# A nanobody against Enhancer of rudimentary homolog

The target is Enhancer of rudimentary homolog from *Tieghemiomyces parasiticus*.

Target sequence: MGNHTILLVQPKDSSTRTYYDFANVSLMCEAITAMYERRLKKLNPRSEHINYHIDDLRKFIDNFSDISALVFNAQTVSYLPHDREWIKNSIYNHLKRLAQK

Starting nanobody, numbered sequentially rather than by an antibody scheme: QVQLQESGGGLVQPGGSLRLSCAASGFTLGNYFMRWYRQAPGEEREFVAFINSIIDEINYADSVKGRFTISRDNGKNTLYLQMNSLKPEDTAVYFCVARSITRPRSWGQGTQVTVSS

Every structure and every effect on binding described here is a computed prediction, not a measurement.

## CDR3 and CDR2 at the target's C-terminal end

The first trial makes two CDR3 mutations, Arg99 to Pro and Arg105 to Lys, and is predicted to diminish binding sharply. In the starting design, Arg99 rests against target Leu98, while Arg105 lies along target Lys101 and hydrogen-bonds to its backbone. The variant cannot be placed reliably on the target. Proline may distort the loop, but the two effects cannot be separated.

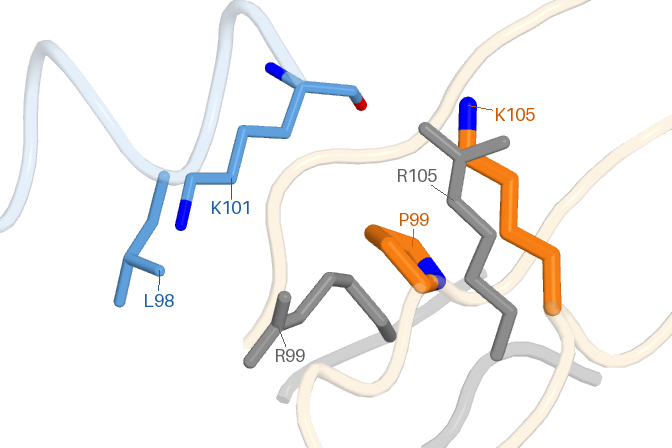
Arg99 to Pro and Arg105 to Lys, overlaid on the earlier pose near target Leu98 and Lys101, with old side chains gray, new ones orange and target residues blue. Each close-up shows one of several predicted models, with close polar atoms joined by dashes; only those that persist from model to model count as bonds in the text.

Changing Asn52 to Asp in CDR2 is also predicted to diminish binding greatly. Asn52 sits against target Ala99, whereas the variant has no dependable pose. Since the shape hardly changes, the likely difficulty is a negative charge, or the loss of a hydrogen-bond donor, beside the target's helix.

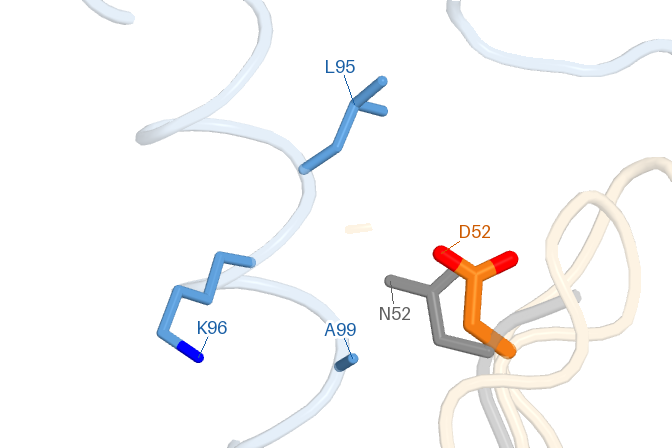
Asn52 to Asp, overlaid on the earlier pose beside target Leu95, Lys96 and Ala99.

Thr28 to Ser in CDR1, paired with Arg105 to Val, diminishes predicted binding. Thr28 only grazes the target loop from Glu48 to Ile50, and a valine side chain cannot supply the hydrogen bond that Arg105 makes to target Lys101. That makes valine the likelier cause, although the mutations come together and the new pose is uncertain.

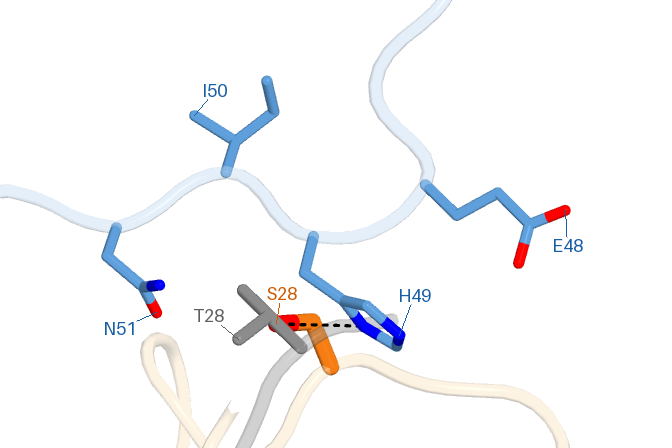
Thr28 to Ser beside target Glu48, His49, Ile50 and Asn51.

Ser53 to Thr in CDR2 is predicted to diminish binding. The serine makes only glancing contact with target Tyr52 and His53, and the variant yields no trustworthy pose, so the contacts offer no explanation.

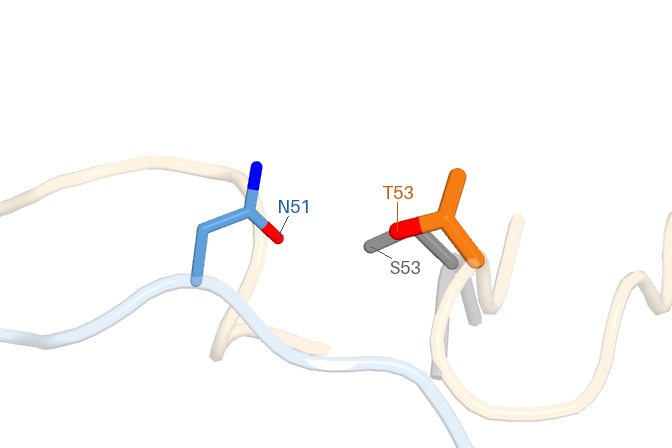
Ser53 to Thr near target Asn51.

Phe50 to Leu, also in CDR2, is predicted to boost binding, and this variant becomes the incumbent, the best design so far. The phenylalanine touches target Ala99 and Gln100. Leucine keeps only Gln100, and binder Arg35 loses its hydrogen bond to the backbone of target Ala99. A smaller side chain may fit more comfortably, but these losses do not themselves explain the gain.

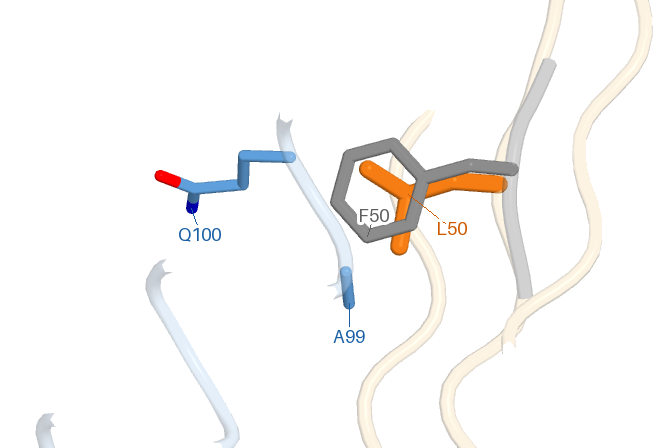
Phe50 to Leu beside target Ala99 and Gln100.

The next trial combines Leu50 to Phe with Thr102 to Glu in CDR3, and predicted binding diminishes steeply. In the incumbent, Leu50 meets target Gln100 and Thr102 meets target Glu30; the variant has no reliable placement. It undoes the preceding gain and may also bring two negative charges together, though the glutamate is not tested alone.

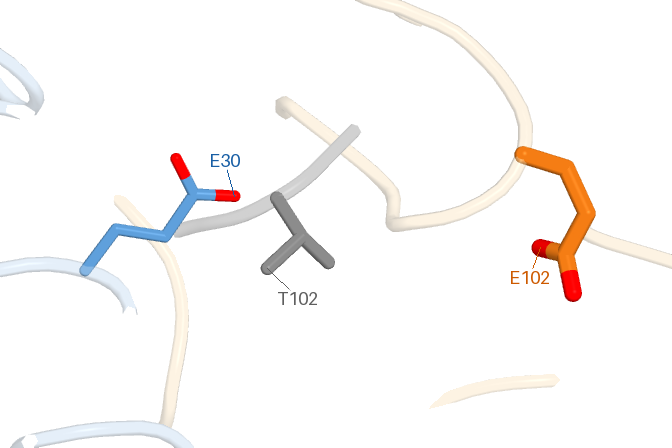
Thr102 to Glu, overlaid on the earlier pose beside target Glu30.

On its own, Arg105 to Met is predicted to diminish binding severely. Arginine lies against target Lys101, which methionine scarcely reaches, and binder Arg35 and Leu50 both lose interactions with target Gln100. Together with the lysine and valine variants, this suggests that arginine's reach and polar tip suit the target's C-terminal end.

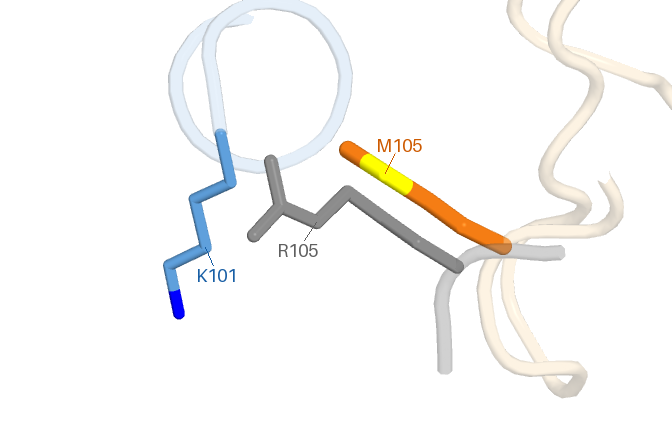
Arg105 to Met beside target Lys101.

## CDR1 and CDR3 along the helix bearing target Glu37

Leu29 to Val in CDR1 leaves predicted binding essentially unchanged, so the incumbent keeps leucine. Valine retains the contact with target Lys41 and adds target Glu37 and Ile50, while binder Asn31 and Arg72 gain hydrogen bonds and Leu50 leaves target Gln100. More contacts do not necessarily make a better interface.

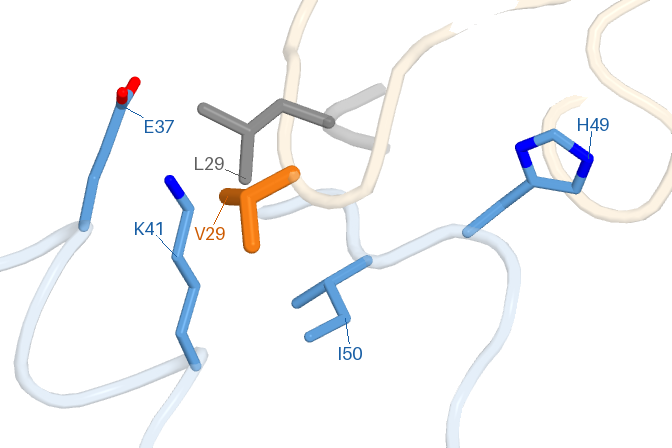
Leu29 to Val among target Glu37, Lys41, His49 and Ile50.

Together, Glu57 to Asp in CDR2 and Ile101 to Tyr in CDR3 are predicted to diminish binding sharply. Aspartate preserves the salt bridge to target Lys96 but no longer packs against it. Tyrosine trades target Leu95 for Glu37, and binder Arg99, Thr102 and Arg105 all lose contacts. The large ring may displace CDR3, although the shortened acid could contribute.

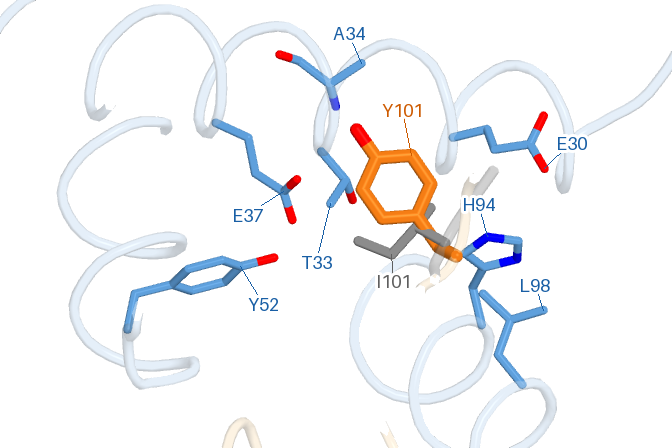
Ile101 to Tyr among target residues including Glu30, Thr33, Glu37 and Leu98.

Gly30 to Phe in CDR1 boosts predicted binding and is carried forward. Glycine merely skims the target loop from His49 to Asn51. The new ring reaches target Glu37, Leu40 and Lys41 on the helix and Ile50 and Tyr52 on the loop, and binder Tyr32 gains a hydrogen bond to target Glu37. Phenylalanine plausibly fills a hollow lined by hydrophobic groups and the carbon stems of charged side chains.

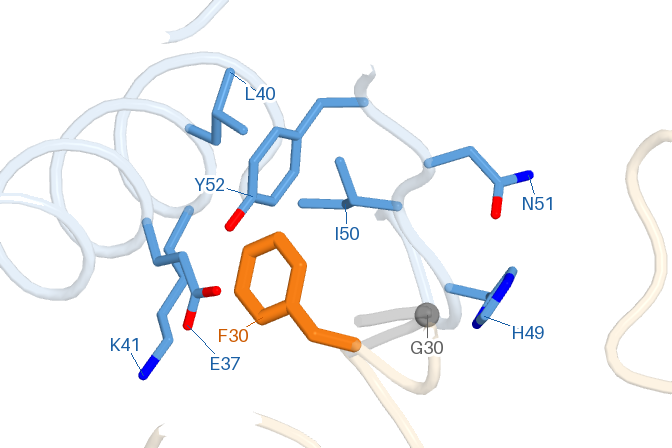
Gly30 to Phe among target residues including Glu37, Leu40, Lys41, Ile50 and Tyr52.

A trial pairing Tyr32 to Met in CDR1 with Ile101 to Val is predicted to boost binding, and both mutations join the incumbent. Methionine gives up the tyrosine's contacts with target Glu37 and Tyr52 and finds no lasting partner. Valine keeps target Thr33 but drops Glu30 and Leu98. Meanwhile, binder Asn31 gains contact with target Asn51 and a hydrogen bond to the backbone of target Tyr52. CDR1 may settle better against that loop, but neither mutation can be credited alone.

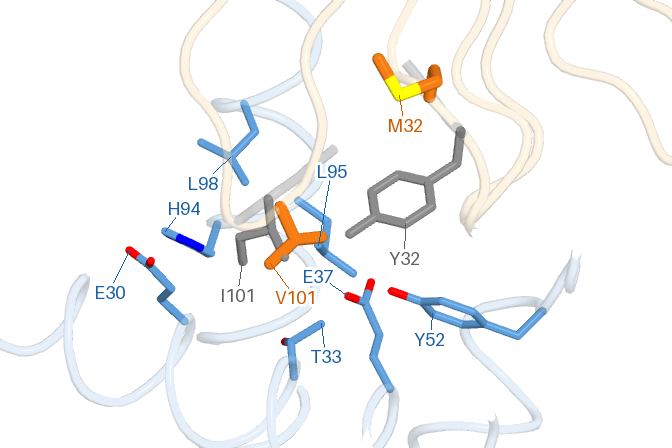
Tyr32 to Met and Ile101 to Val near target Glu30, Thr33, Glu37, Tyr52 and Leu98.

## Between the target's loop and its flanking helices

With Asn52 to Gln in CDR2, predicted binding diminishes greatly. In this incumbent, Asn52 hydrogen-bonds to the backbone of target Leu95 as well as touching Ala99. Glutamine keeps the Ala99 contact but loses the bond, and binder Arg35 shifts its hydrogen bonding along the target backbone. The same amide on a longer stem appears to be a poor geometric match.

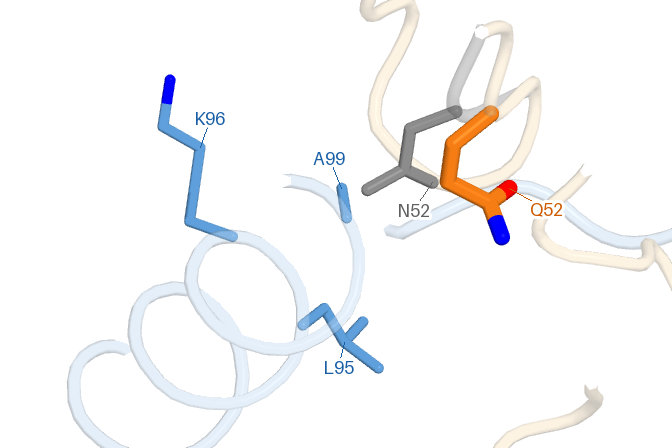
Asn52 to Gln beside target Leu95, Lys96 and Ala99.

Phe30 to Ser is predicted to diminish binding. The ring's packing against target Glu37, Leu40, Ile50 and Tyr52 gives way to faint contact with His49 and Ile50. Binder Asn31 and framework Arg72 also lose their hydrogen bonds to the target loop. As with glycine, a small residue seems to leave the hollow unfilled.

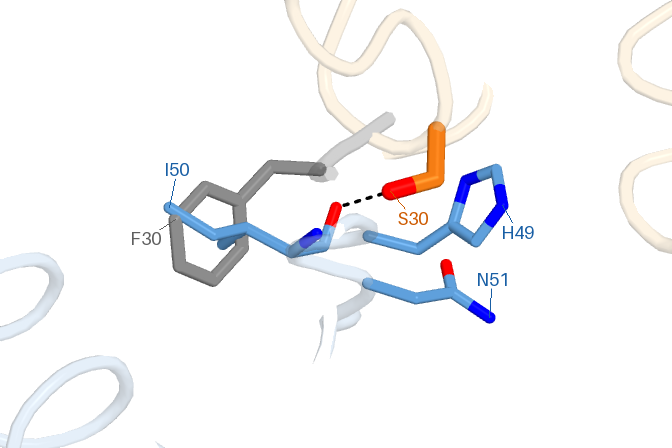
Phe30 to Ser near target His49, Ile50 and Asn51, with the old binder overlaid on the new pose.

Introducing Arg35 to Trp in CDR1 and Ile55 to Trp in CDR2 diminishes predicted binding. Arg35 hydrogen-bonds to the backbone of target Gln100 and Lys101, whereas its replacement only leans on Ala99. Trp55 keeps target Tyr92 and Lys96 and adds Leu95 and Ala99, but leaves target Ile54. Binder Asn52 also loses its bond to target Leu95. The added bulk apparently fails to repay the lost polar interactions, though either tryptophan could be responsible.

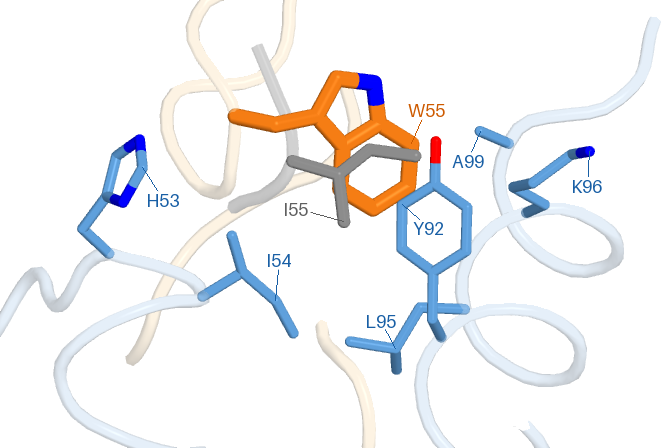
Ile55 to Trp among target residues including Ile54, Tyr92, Leu95, Lys96 and Ala99.

Phe33 to Leu in CDR1 makes no appreciable difference to predicted binding, and phenylalanine stays. Both side chains cover target Leu98 and Ala99, which suggests that this patch accepts a hydrophobic partner with or without an aromatic ring.

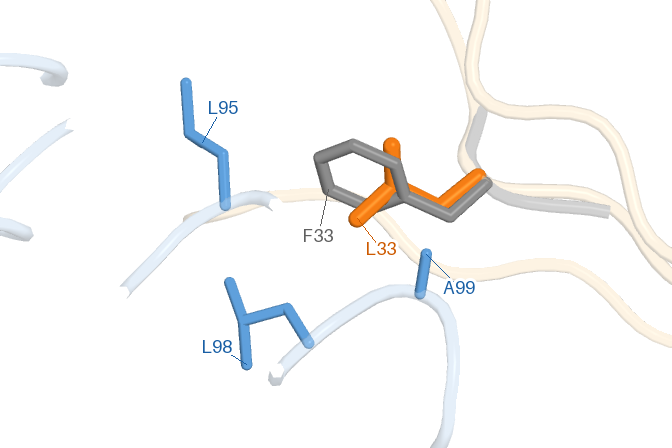
Phe33 to Leu beside target Leu95, Leu98 and Ala99.

Thr102 to Arg in CDR3 is likewise predicted to be about neutral and is not retained. Threonine brushes target Glu30 and Ala34. Arginine makes fuller contact with Ala34 but forms no salt bridge to the nearby target glutamates, and binder Arg72 loses its hydrogen bond to target Asn51.

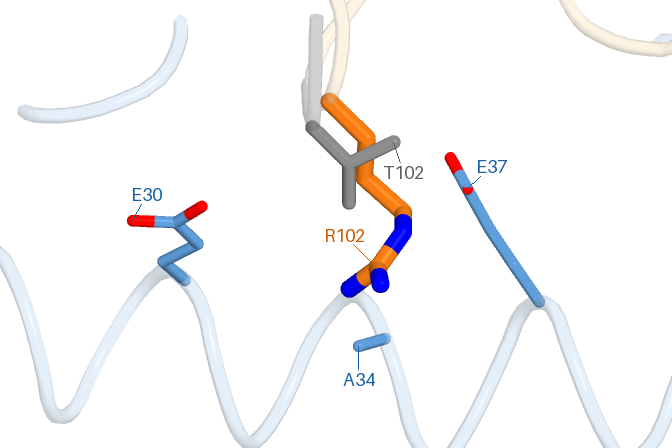
Thr102 to Arg near target Glu30, Ala34 and Glu37.

Phe30 to Leu, combined with Glu57 to Trp, is predicted to diminish binding severely. Leucine retains only a slight touch on target Ile50, and neighbouring binder Leu29 loses its backbone hydrogen bond to that residue. Tryptophan spreads over target Lys96, Ala99 and Gln100 but cannot form the salt bridge to Lys96. Two separate regions are disturbed, and their shares of the loss are unknown.

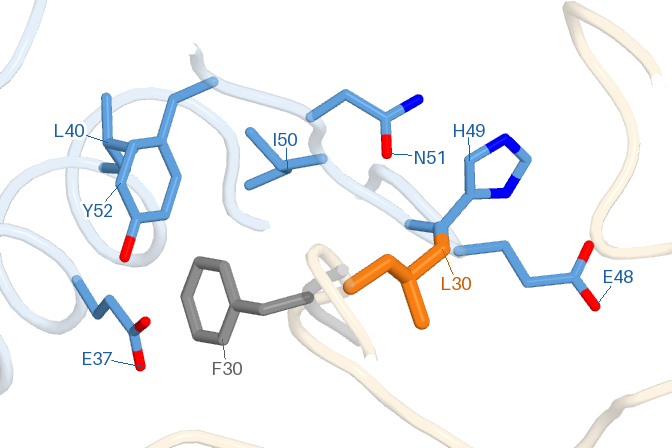
Phe30 to Leu among target residues including Glu37, Leu40, Ile50 and Tyr52.

Changing binder Ile54 to Val in CDR2 diminishes predicted binding. Valine preserves the backbone-to-backbone hydrogen bond with target Ile54 and the packing against target Tyr52 and Ile54, but loses His53. Since the backbone pairing survives, the extra carbon of isoleucine probably matters for a close side-chain fit.

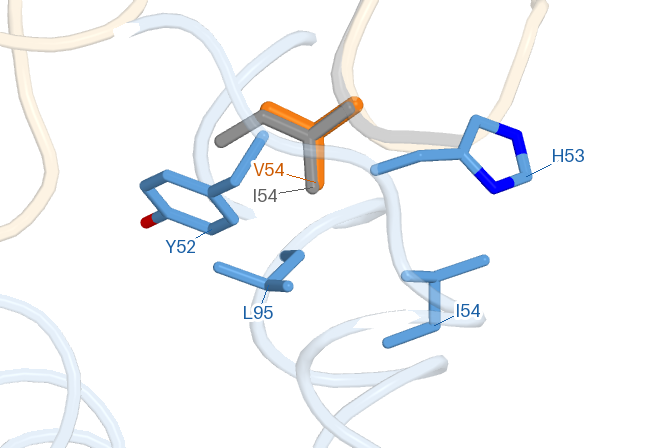
Binder Ile54 to Val beside target Tyr52, His53, Ile54 and Leu95.

Asn52 to Leu is predicted to diminish binding sharply. Leucine resembles asparagine in outline, but its side chain cannot hydrogen-bond to target Leu95, and it hardly meets either that residue or Ala99. With aspartate and glutamine also faring badly, the site appears to need a short, neutral hydrogen-bond donor.

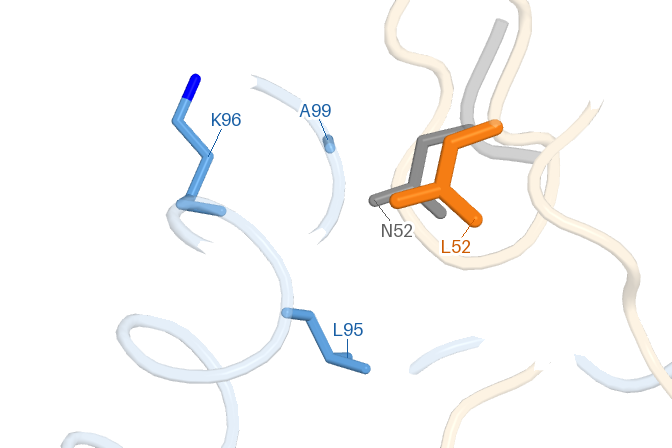
Asn52 to Leu beside target Leu95, Lys96 and Ala99.

## The interface as a whole

The best design carries Gly30 to Phe, Tyr32 to Met, Phe50 to Leu and Ile101 to Val. Together these mutations are predicted to boost binding greatly over the start, and the interface is modelled with confidence.

Final sequence: QVQLQESGGGLVQPGGSLRLSCAASGFTLFNMFMRWYRQAPGEEREFVALINSIIDEINYADSVKGRFTISRDNGKNTLYLQMNSLKPEDTAVYFCVARSVTRPRSWGQGTQVTVSS

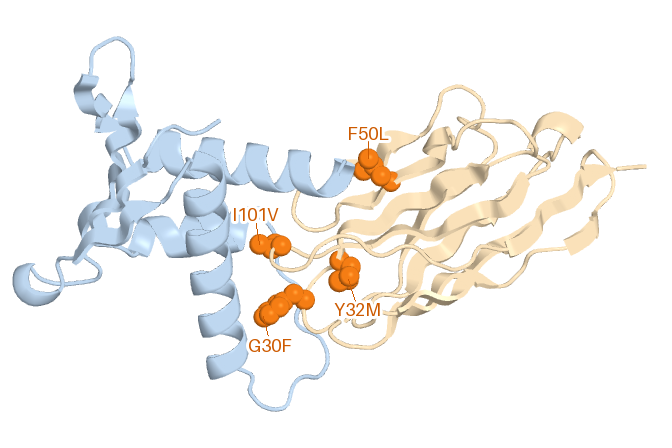
The final complex, with the target pale blue, the binder pale orange and side chains that differ from the start as orange spheres.

The predictions favor a binder that holds both the target loop around Tyr52 and the C-terminal helix. At the loop, they favor phenylalanine at binder position 30, bridging to target Glu37 and Leu40, and isoleucine over valine at position 54. Binder Leu29, Asn31 and Ile54 add hydrogen bonds to the target backbone.

Toward the C-terminus, the clearest preferences are binder Asn52, whose short amide bonds to target Leu95, and Arg105 against target Lys101. Leucine is preferred to phenylalanine at binder position 50, while either serves at 33. Binder Arg35, hydrophobic Ile55, Arg99 and the salt-bridging Glu57 seem worth keeping, as does the pairing of Met32 with Val101, but that evidence comes only from double mutations.

The changes to avoid in the binder are a small residue at 30 and an acidic, longer or nonpolar one at 52. Less certainly, the predictions also disfavor proline at 99, tyrosine at 101, glutamate at 102 and tryptophan in place of a polar contact.